Substitutions in a nanobody against a Kineosporia protein

The target is a nuclear transport factor 2 family protein from Kineosporia: MDAFEQTVRRYLALLATGTTAEIIDCFAPGATVEDPAGGPVLTGPAELQKLYGSLESTQRATDLHWLRVGGPCAVFGFSVSAGAHEIDVVEVMTFDAEARITSMRAFWGPDDIMTHSSPTTAEPAPR

The starting nanobody, numbered sequentially along its chain, is: QVQLQESGGGLVQAGGSLRLSCAASGGTFDNYVIGWFRQAPGKEREFVAASAWAVGENYYADSVRGRFTISRDNAKNTVYLEMNSLKPEDTAVYYCAATKYLSLFLLLPSGMDFWGQGTQVTVSS

A model of the two together, with the target as the first chain:
């Protein structure tokens, strides 16, 4: 498995069940985050802790839909869900030589928030 | 200290309308994301809608899109939720909530920094 793909998959697993410290450890020093893209650029431990600390004490899941690696970059689509609601997101990441995240931009908007109407036997997501 | 105060809840017949207000005090909230969560008895608190003024976007849970409208009056530091075509399943305590940063985690109650005390909305059949 490609090292950048491994970082993406670890990051998504940590978003679902990890601690804030574990999530932040995926990032290189000085890494930048835009969530959503075009909004404020977050950088440094305090701002990243504020962003990812919001996940603690909340039951959530992530589901990776697709991933492409090209050079020191990855682009991937995934969903984050909590309760009956989910949001579909596309992210672009860049990496350093140790496969730590150096930048992340998340792409999502108002139309990407969905409510599950299906029972517990929901159909598989479309490809 | 920052405080959020909800008002406008009450009892309404199915198909009716209500308008909730959330007045923010203790500072300027121009760059805040301000929105609404709701909690029905025995259920988890769930996202309803949010207004992110700095990026000019409003966000809705799919279950309320087209029926509910969020709006903002920055001069009064107040956010409104117009609720139309109300259904019994909209019955809940509605909470105003706010955070300094928009993120994809706006669906999560833990993504919010400030909370109001809640206002009851009851929709009778």
């Amino acid at each position: 498995m490609d090292a950048f793909e491994q970082t993406v998959r670890r990051y998504l697993a940590l978003l679902a069940t990890g601690t804030t410290a574990e999530i932040i450890d995926c990032f290189a020093p000085g890494a930048t985050v835009e969530d959503p893209a075009g909004g404020p650029v977050l950088t440094g431990p305090a701002e990243l802790q504020k962003l990812y600390g919001s996940l603690e004490s909340t039951q959530r899941a992530t589901d990776l839909h697709w991933l492409r690696v090209g050079g020191p970059c990855a682009v991937f689509g995934f969903s984050v869900s909590a309760g009956a609601h989910e949001i579909d997101v596309v992210e672009v990441m860049t990496f350093d030589a140790e496969a730590r995240i150096t930048s992340m931009r998340a792409f999502w908007g108002p139309d990407d928030i969905m409510t599950h109407s299906s029972p517990t036997t929901a159909e598989p997501a479309p490809r | 200290q920052v405080q959020l105060q909800e008002s406008g809840g009450g009892l309404v017949q199915a198909g009716g309308s209500l308008r909730l207000s959330c007045a923010a005090s203790g500072g300027t909230f121009d760059n805040y994301v301000i929105g609404w969560f709701r909690q029905a008895p025995g259920k988890e608190r769930e996202f309803v809608a949010a207004s992110a003024w700095a990026v000019g976007e409003n966000y809705y849970a799919d279950s309320v899109r087209g029926r509910f409208t969020i709006s903002r009056d920055n001069a009064k530091n107040t956010v409104y939720l117009e609720m139309n075509s109300l259904k019994p399943e909209d019955t809940a305590v509605y909470y105003c909530a706010a955070t300094k940063y928009l993120s994809l985690f706006l669906l999560l109650p833990s993504g919010m920094d400030f909370w109001g005390q809640g206002t009851q909305v009851t929709v009778s059949s």

All structures and outcomes here are computed predictions, and none has been checked by experiment.

What happens with aspartate in place of the binder's Tyr101 and phenylalanine in place of Leu104, both in the CDR3 loop? The design comes out behind the starting nanobody in the prediction, so the start remains the running best. Asp101 forms a salt bridge with target Lys50 but gives up tyrosine's contact with Leu42. Phe104 reaches target Ile87 while losing Val89 and the backbone hydrogen bond to Asp35. These losses may outweigh the new charge pair.

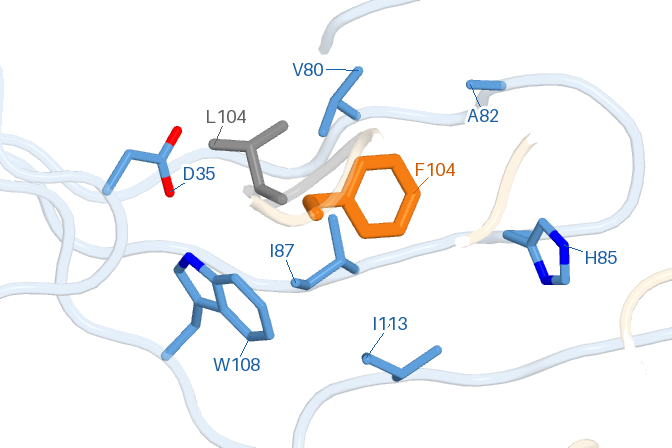
Phenylalanine in place of Leu104 near target Asp35, Val80 and Trp108, with the old side chain gray, the new one orange and target residues blue. Dashes in these pictures mark polar contacts in a single prediction; the text counts only contacts that most of the models share.

How does the nanobody fare with threonine in place of Lys100 and isoleucine in place of Leu107? It comes out far ahead in the prediction and becomes the running best. Lys100 has no lasting contact, whereas Thr100 grazes target Lys50. Ile107 stays against target Ile87 and Ile113 and exchanges His85 for Glu86. Removing a positive charge near a lysine may help, as may the different branching of isoleucine, but the effects cannot be separated.

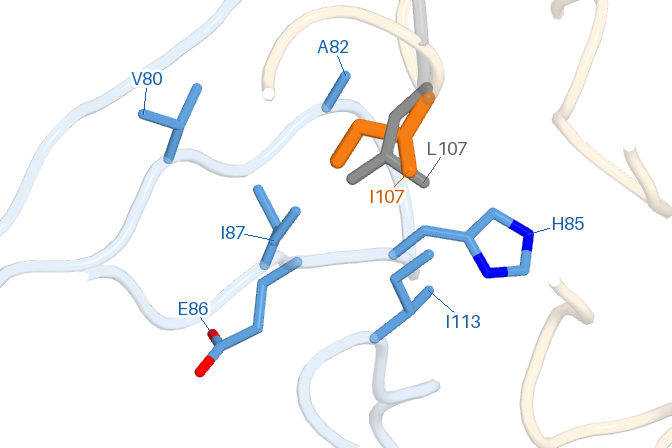
Isoleucine in place of Leu107, with target His85, Glu86, Ile87 and Ile113.

What about isoleucine in place of Leu104 and proline in place of Ser110? In the prediction, this pair comes out behind the running best. Ile104 gains target Phe78 but leaves Val80 and Ile87. The new proline rests against target Ser54 without serine's hydrogen bonds to Ser54 and Thr58. Proline has neither a hydroxyl nor a backbone NH, and losing those bonds without replacement may be costly.

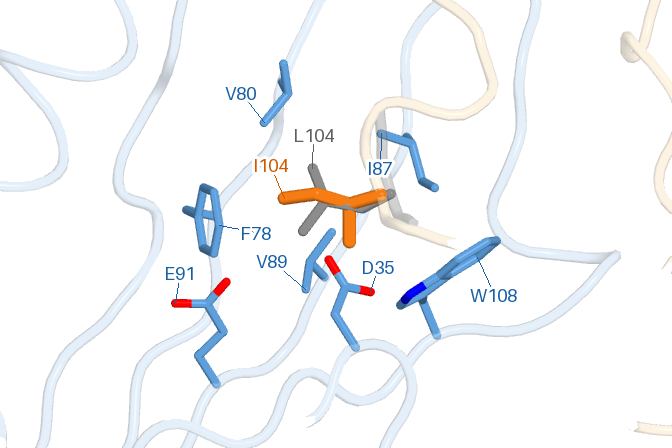
Isoleucine in place of Leu104, with target Phe78, Val89 and Trp108.

What follows from lysine in place of Tyr59 in CDR2, with leucine in place of Ser103 and tyrosine in place of both Leu104 and Gly111? The design comes out far behind in the prediction. It cannot be placed reliably on the target, so its contacts are unknown. In the running best, Tyr59 lies against target Trp108, Gly109, Pro110 and Ile113. A charge on that nonpolar patch could be unwelcome, as could the added bulk in CDR3.

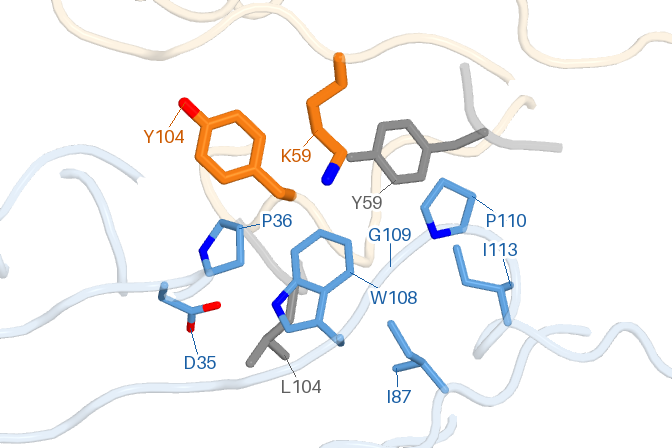
Tyrosine in place of Leu104 and lysine in place of Tyr59, with target Asp35, Trp108 and Pro110.

Where does phenylalanine in place of both Leu104 and Leu106 leave the design? It comes out far behind the running best in the prediction. Phe104 adds target Phe78 and Ala106, and Phe106 touches target Ile113 as well as Trp108. Elsewhere, the binder's Glu46 and Ser63 lose their hydrogen bonds to target His85 and Thr115. The larger rings may gain local contact by displacing other parts of the nanobody.

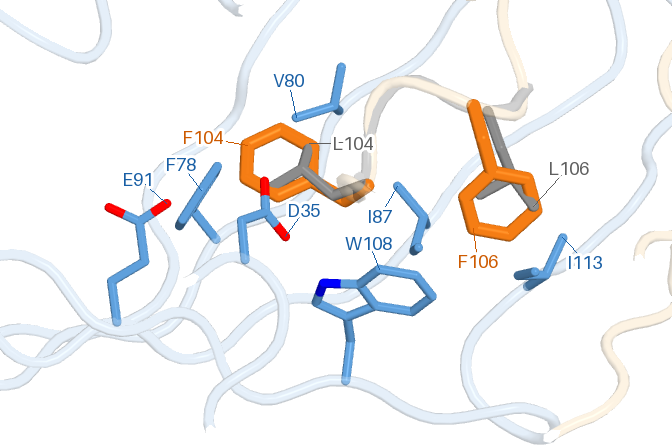
Phenylalanine in place of Leu104 and Leu106, with target Phe78, Trp108 and Ile113.

What is the effect of asparagine in place of Tyr101 and isoleucine in place of Leu104? The prediction has this design about level with the running best, which stays. Asn101 touches target Lys50 as tyrosine does, and Ile104 keeps the backbone bond to target Asp35 while trading Val80 for Phe78. Backbone bonds to target His85 and Thr58 disappear. Since isoleucine is tolerated here, proline is the likelier cause of the earlier setback with Ile104.

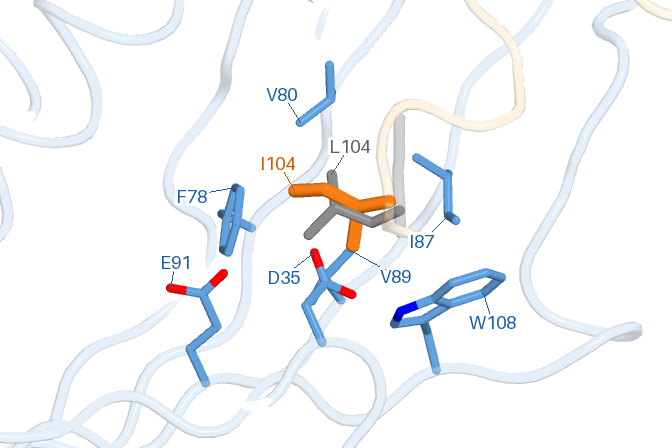
Isoleucine in place of Leu104, with target Asp35, Phe78 and Ile87.

How do aspartate in place of Glu57, phenylalanine in place of Tyr101, threonine in place of Leu106 and glutamate in place of Leu108 fare together? They come out far behind in the prediction, with no dependable arrangement of the complex. In the running best, Leu106 meets target Trp108, and Leu108 meets target Leu55 and Thr58. Making both leucines polar plausibly spoils this packing, though there are no new contacts to confirm it.

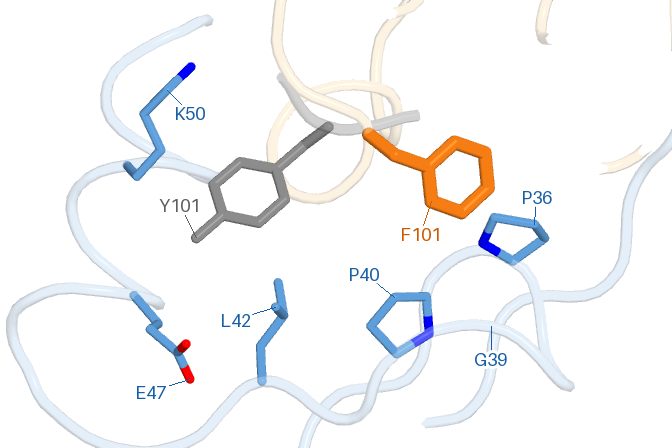
Phenylalanine in place of Tyr101, overlaid on the earlier design's pose, near target Pro40, Leu42 and Lys50.

What comes of histidine in place of Tyr101 and methionine in place of Leu104? This design comes out ahead in the prediction, and both substitutions are carried forward. His101 stays against target Lys50. Met104 keeps target Asp35, Val89 and Trp108 and exchanges Val80 and Ile87 for Phe78, while the binder's Phe105 and Leu108 pick up target Val80 and Ala82. Flexible, unbranched methionine may let its neighbours settle, although histidine could share the credit.

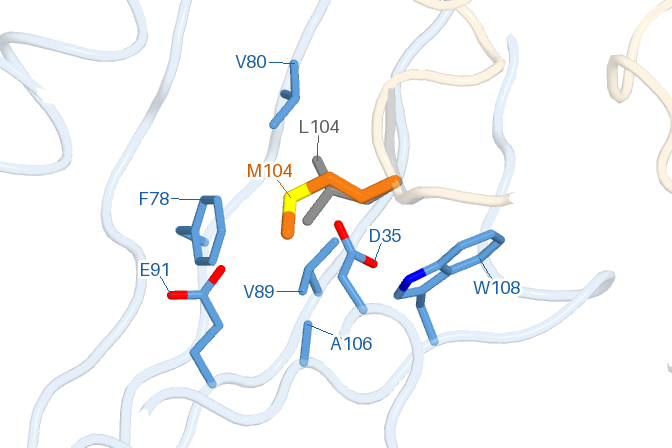
Methionine in place of Leu104, with target Asp35, Phe78, Val89 and Trp108.

What if the binder has leucine in place of Trp53, aspartate in place of Thr99, threonine in place of Pro109 and glycine in place of Ser110? It comes out ahead in the prediction and is the new running best. Asp99 forms a salt bridge with target Lys50, where threonine has no stable partner. Gly110 lets go of target Ser54 and Thr58, but Thr109 meets both and hydrogen-bonds to Ser54, whereas proline only brushes Thr58. Binder position 53 makes no lasting contact either way. The charge pair and the relocated hydrogen bonding are plausible contributors.

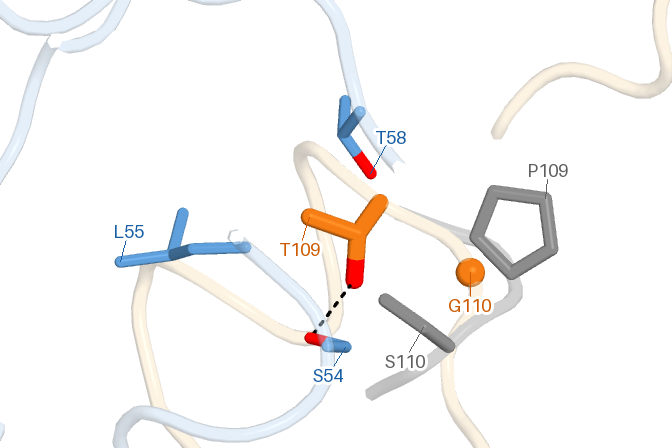
Glycine in place of Ser110 and threonine in place of Pro109, with the old binder overlaid on the new pose, near target Ser54, Leu55 and Thr58.

How does glutamine in place of Leu102, with leucine in place of Met104, compare? In the prediction it comes out far behind. Gln102 still touches target Pro36 and Trp108, but offers a polar amide to rings that generally suit hydrocarbon. Leu104 keeps methionine's neighbours while losing the backbone hydrogen bond to target Asp35. Leucine makes that bond in earlier designs, so its loss is not inherent to the side chain.

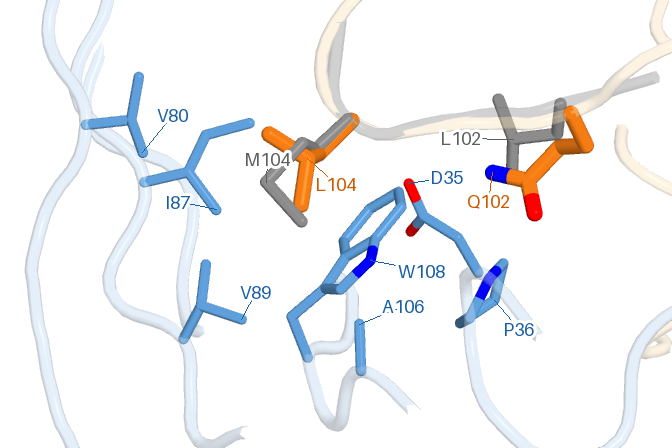
Leucine in place of Met104 and glutamine in place of Leu102, with target Asp35, Pro36 and Trp108.

What do arginine in place of Val55 in CDR2 and valine in place of Phe105 do? The pair comes out far behind in the prediction. Phe105 spans target Leu15, Leu51, Tyr52 and Leu55, of which valine reaches only Leu55. Arg55 retains target Pro36, although the binder's Leu102 loses it. An underfilled hydrophobic pocket is a likely explanation, with a cost from arginine also possible.

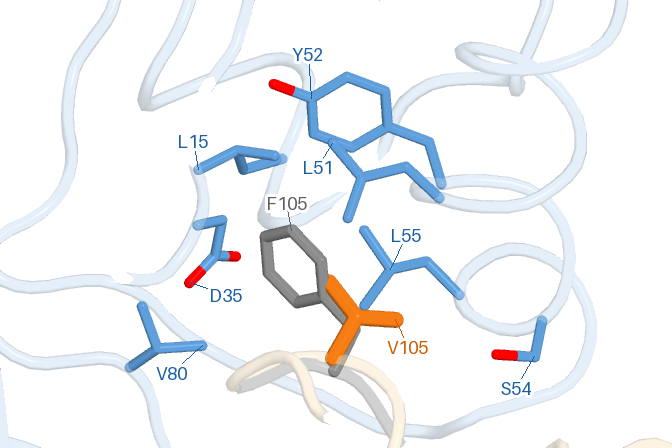
Valine in place of Phe105, with target Leu15, Leu51, Tyr52 and Leu55.

And leucine in place of Val55 with phenylalanine in place of Leu102? This design comes out roughly even in the prediction, and the running best is unchanged. The new leucine keeps valine's contact with target Pro36, and Phe102 stays against target Pro36 and Trp108. These sites appear to accept larger nonpolar side chains without rewarding them.

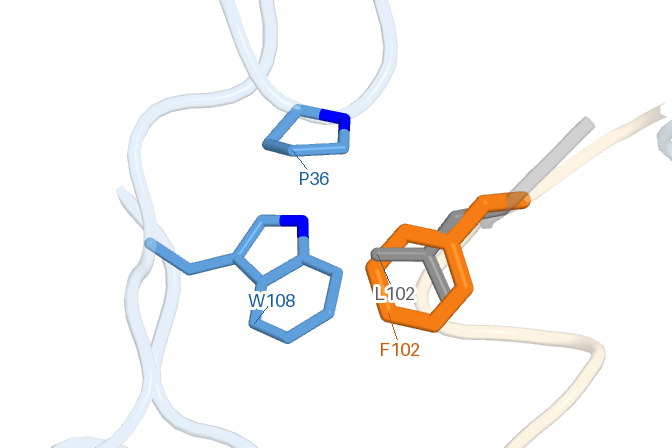
Phenylalanine in place of Leu102, with target Pro36 and Trp108.

What results from tyrosine in place of Met104 and glutamate in place of Phe105? The design comes out behind in the prediction. Tyr104 reaches more of the target than methionine does and adds a hydrogen bond to its Glu91. Glu105, however, loses target Leu15 and puts a negative charge among nonpolar residues, close to the target's negative Asp35. That mismatch may outweigh anything tyrosine offers.

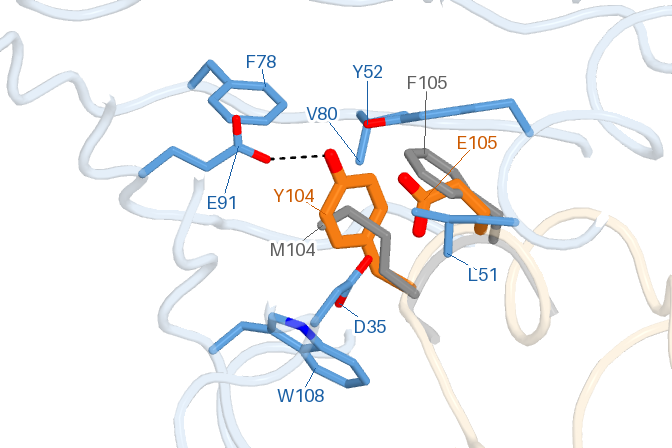
Tyrosine in place of Met104 and glutamate in place of Phe105, with target Asp35, Tyr52 and Glu91.

Where does a design with leucine in place of Phe105 and tyrosine in place of Asp113 stand? It comes out far behind in the prediction. Leu105 retains target Leu51, Tyr52 and Leu55 but falls short of Leu15. Tyr113 gives up aspartate's salt bridge with target Lys50 and finds no regular partner. Shallower packing and the missing charge pair could both matter.

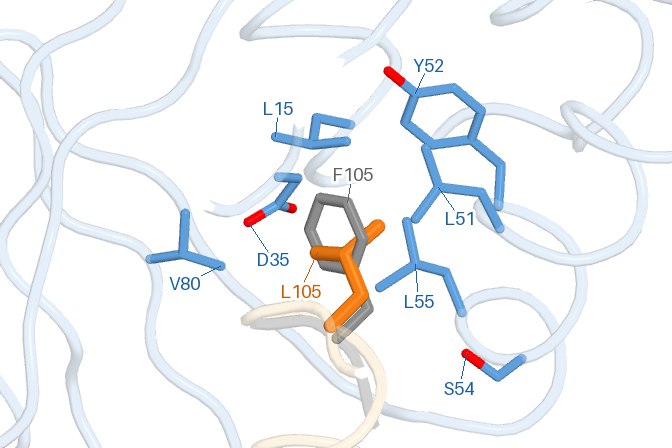
Leucine in place of Phe105, with target Leu15, Leu51, Tyr52 and Leu55.

What happens with aspartate in place of Glu57, phenylalanine in place of Tyr59, alanine in place of Ser103 and serine in place of Gly111? Together they come out far behind in the prediction. Each keeps its target neighbours, so the local contacts do not explain the result. Elsewhere, framework residues Asp62 and Arg65 exchange backbone-mediated bonds with target Thr115 and Ile113 for other polar contacts, and the binder's Leu102 leaves target Pro36, suggesting a shift in seating.

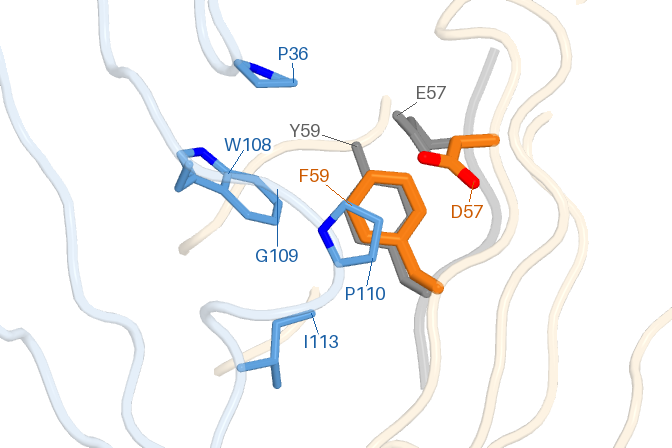
Phenylalanine in place of Tyr59 and aspartate in place of Glu57, with target Trp108, Pro110 and Ile113.

How about tyrosine in place of Ala54, isoleucine in place of Tyr59, glutamate in place of Ser103 and histidine in place of Met104? The prediction puts this design far behind the running best. Tyr54 extends from target Pro40 to Pro36 and Gly39, but Ile59 loses target Gly109. Glu103 presses against target Asp35, which serine only skims, and His104 hydrogen-bonds to that aspartate while bringing a polar ring beside target Ile87 and Val89. Charge repulsion and buried polarity are possible costs.

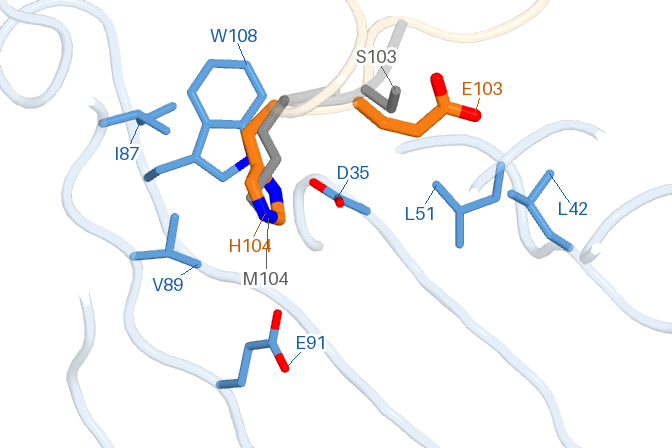
Histidine in place of Met104 and glutamate in place of Ser103, with target Asp35, Leu51 and Val89.

What does histidine in place of both Asn58 and Tyr59 bring? The design comes out far behind in the prediction. His58 brushes target Pro110 as asparagine does, and His59 keeps tyrosine's partners, so these contacts explain little. The binder's Val55 leaves target Pro36, and the backbone-mediated bonds with target Thr115 and Ile113 vanish. Those bonds also vanish in the designs with Phe59 and Ile59, hinting that tyrosine helps position the nearby framework.

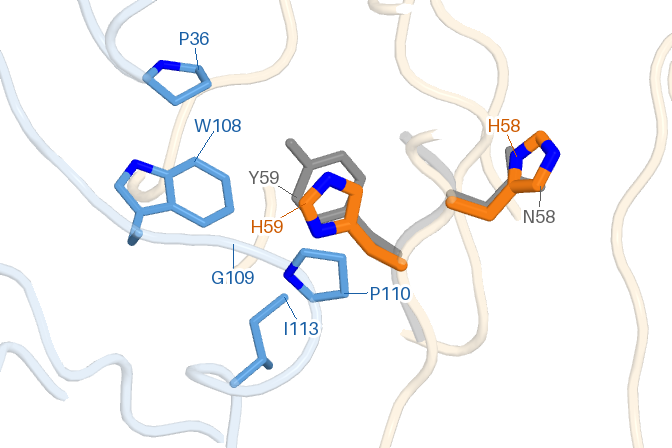
Histidine in place of Tyr59 and Asn58, with target Trp108, Gly109, Pro110 and Ile113.

How does threonine in place of both Glu57 and Asp99 fare? In the prediction, it comes out behind. Thr57 still touches target Pro110, but Thr99 only grazes target Lys50. The binder's Thr100 gains a hydrogen bond to that lysine, which may be too little to replace the lost salt bridge.

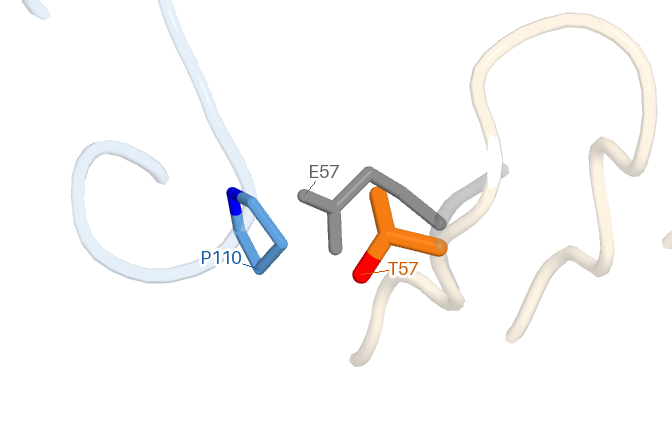
Threonine in place of Glu57, with target Pro110.

The overall best design comes out far ahead of the start in the prediction and has a confidently modelled interface. It carries Leu53, Asp99, Thr100, His101, Met104, Ile107, Thr109 and Gly110, and its sequence is: QVQLQESGGGLVQAGGSLRLSCAASGGTFDNYVIGWFRQAPGKEREFVAASALAVGENYYADSVRGRFTISRDNAKNTVYLEMNSLKPEDTAVYYCAADTHLSMFLILTGGMDFWGQGTQVTVSS

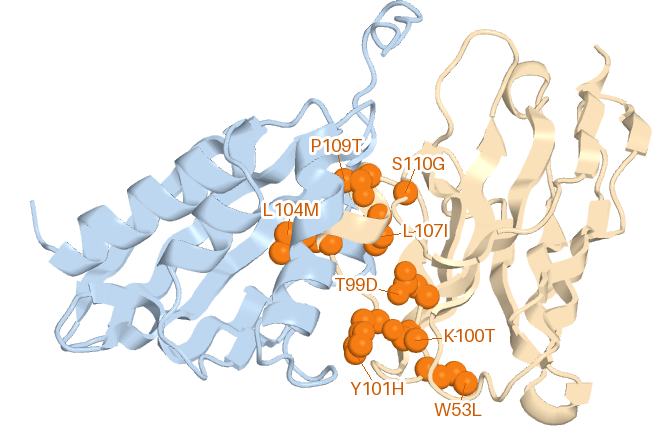
The whole final complex, with the target pale blue, the binder pale orange and side chains that differ from the start as orange spheres.

Because the substitutions come in groups, the preference at each position is an inference. The predictions favor a nonpolar centre in CDR3: leucine or phenylalanine at 102 against target Pro36 and Trp108, flexible methionine at 104 with its backbone bonded to target Asp35, and phenylalanine at 105 reaching target Leu15. The binder's Ile107 and Leu108 continue this surface over target Ile87. Around that centre, they favor aspartates at binder positions 99 and 113 for target Lys50, a neutral residue at 100, and a hydrogen-bonding partner such as Thr109 for target Ser54. Outside CDR3, they favor keeping Tyr59, along with the bonds from framework Asp62, Ser63 and Arg65 to the target stretch between Pro110 and Thr115.

The predictions disfavor designs that replace Tyr59, shrink or charge Phe105, put polar side chains at binder positions 102, 106 or 108, place a ring at 104, or bring an acid next to target Asp35.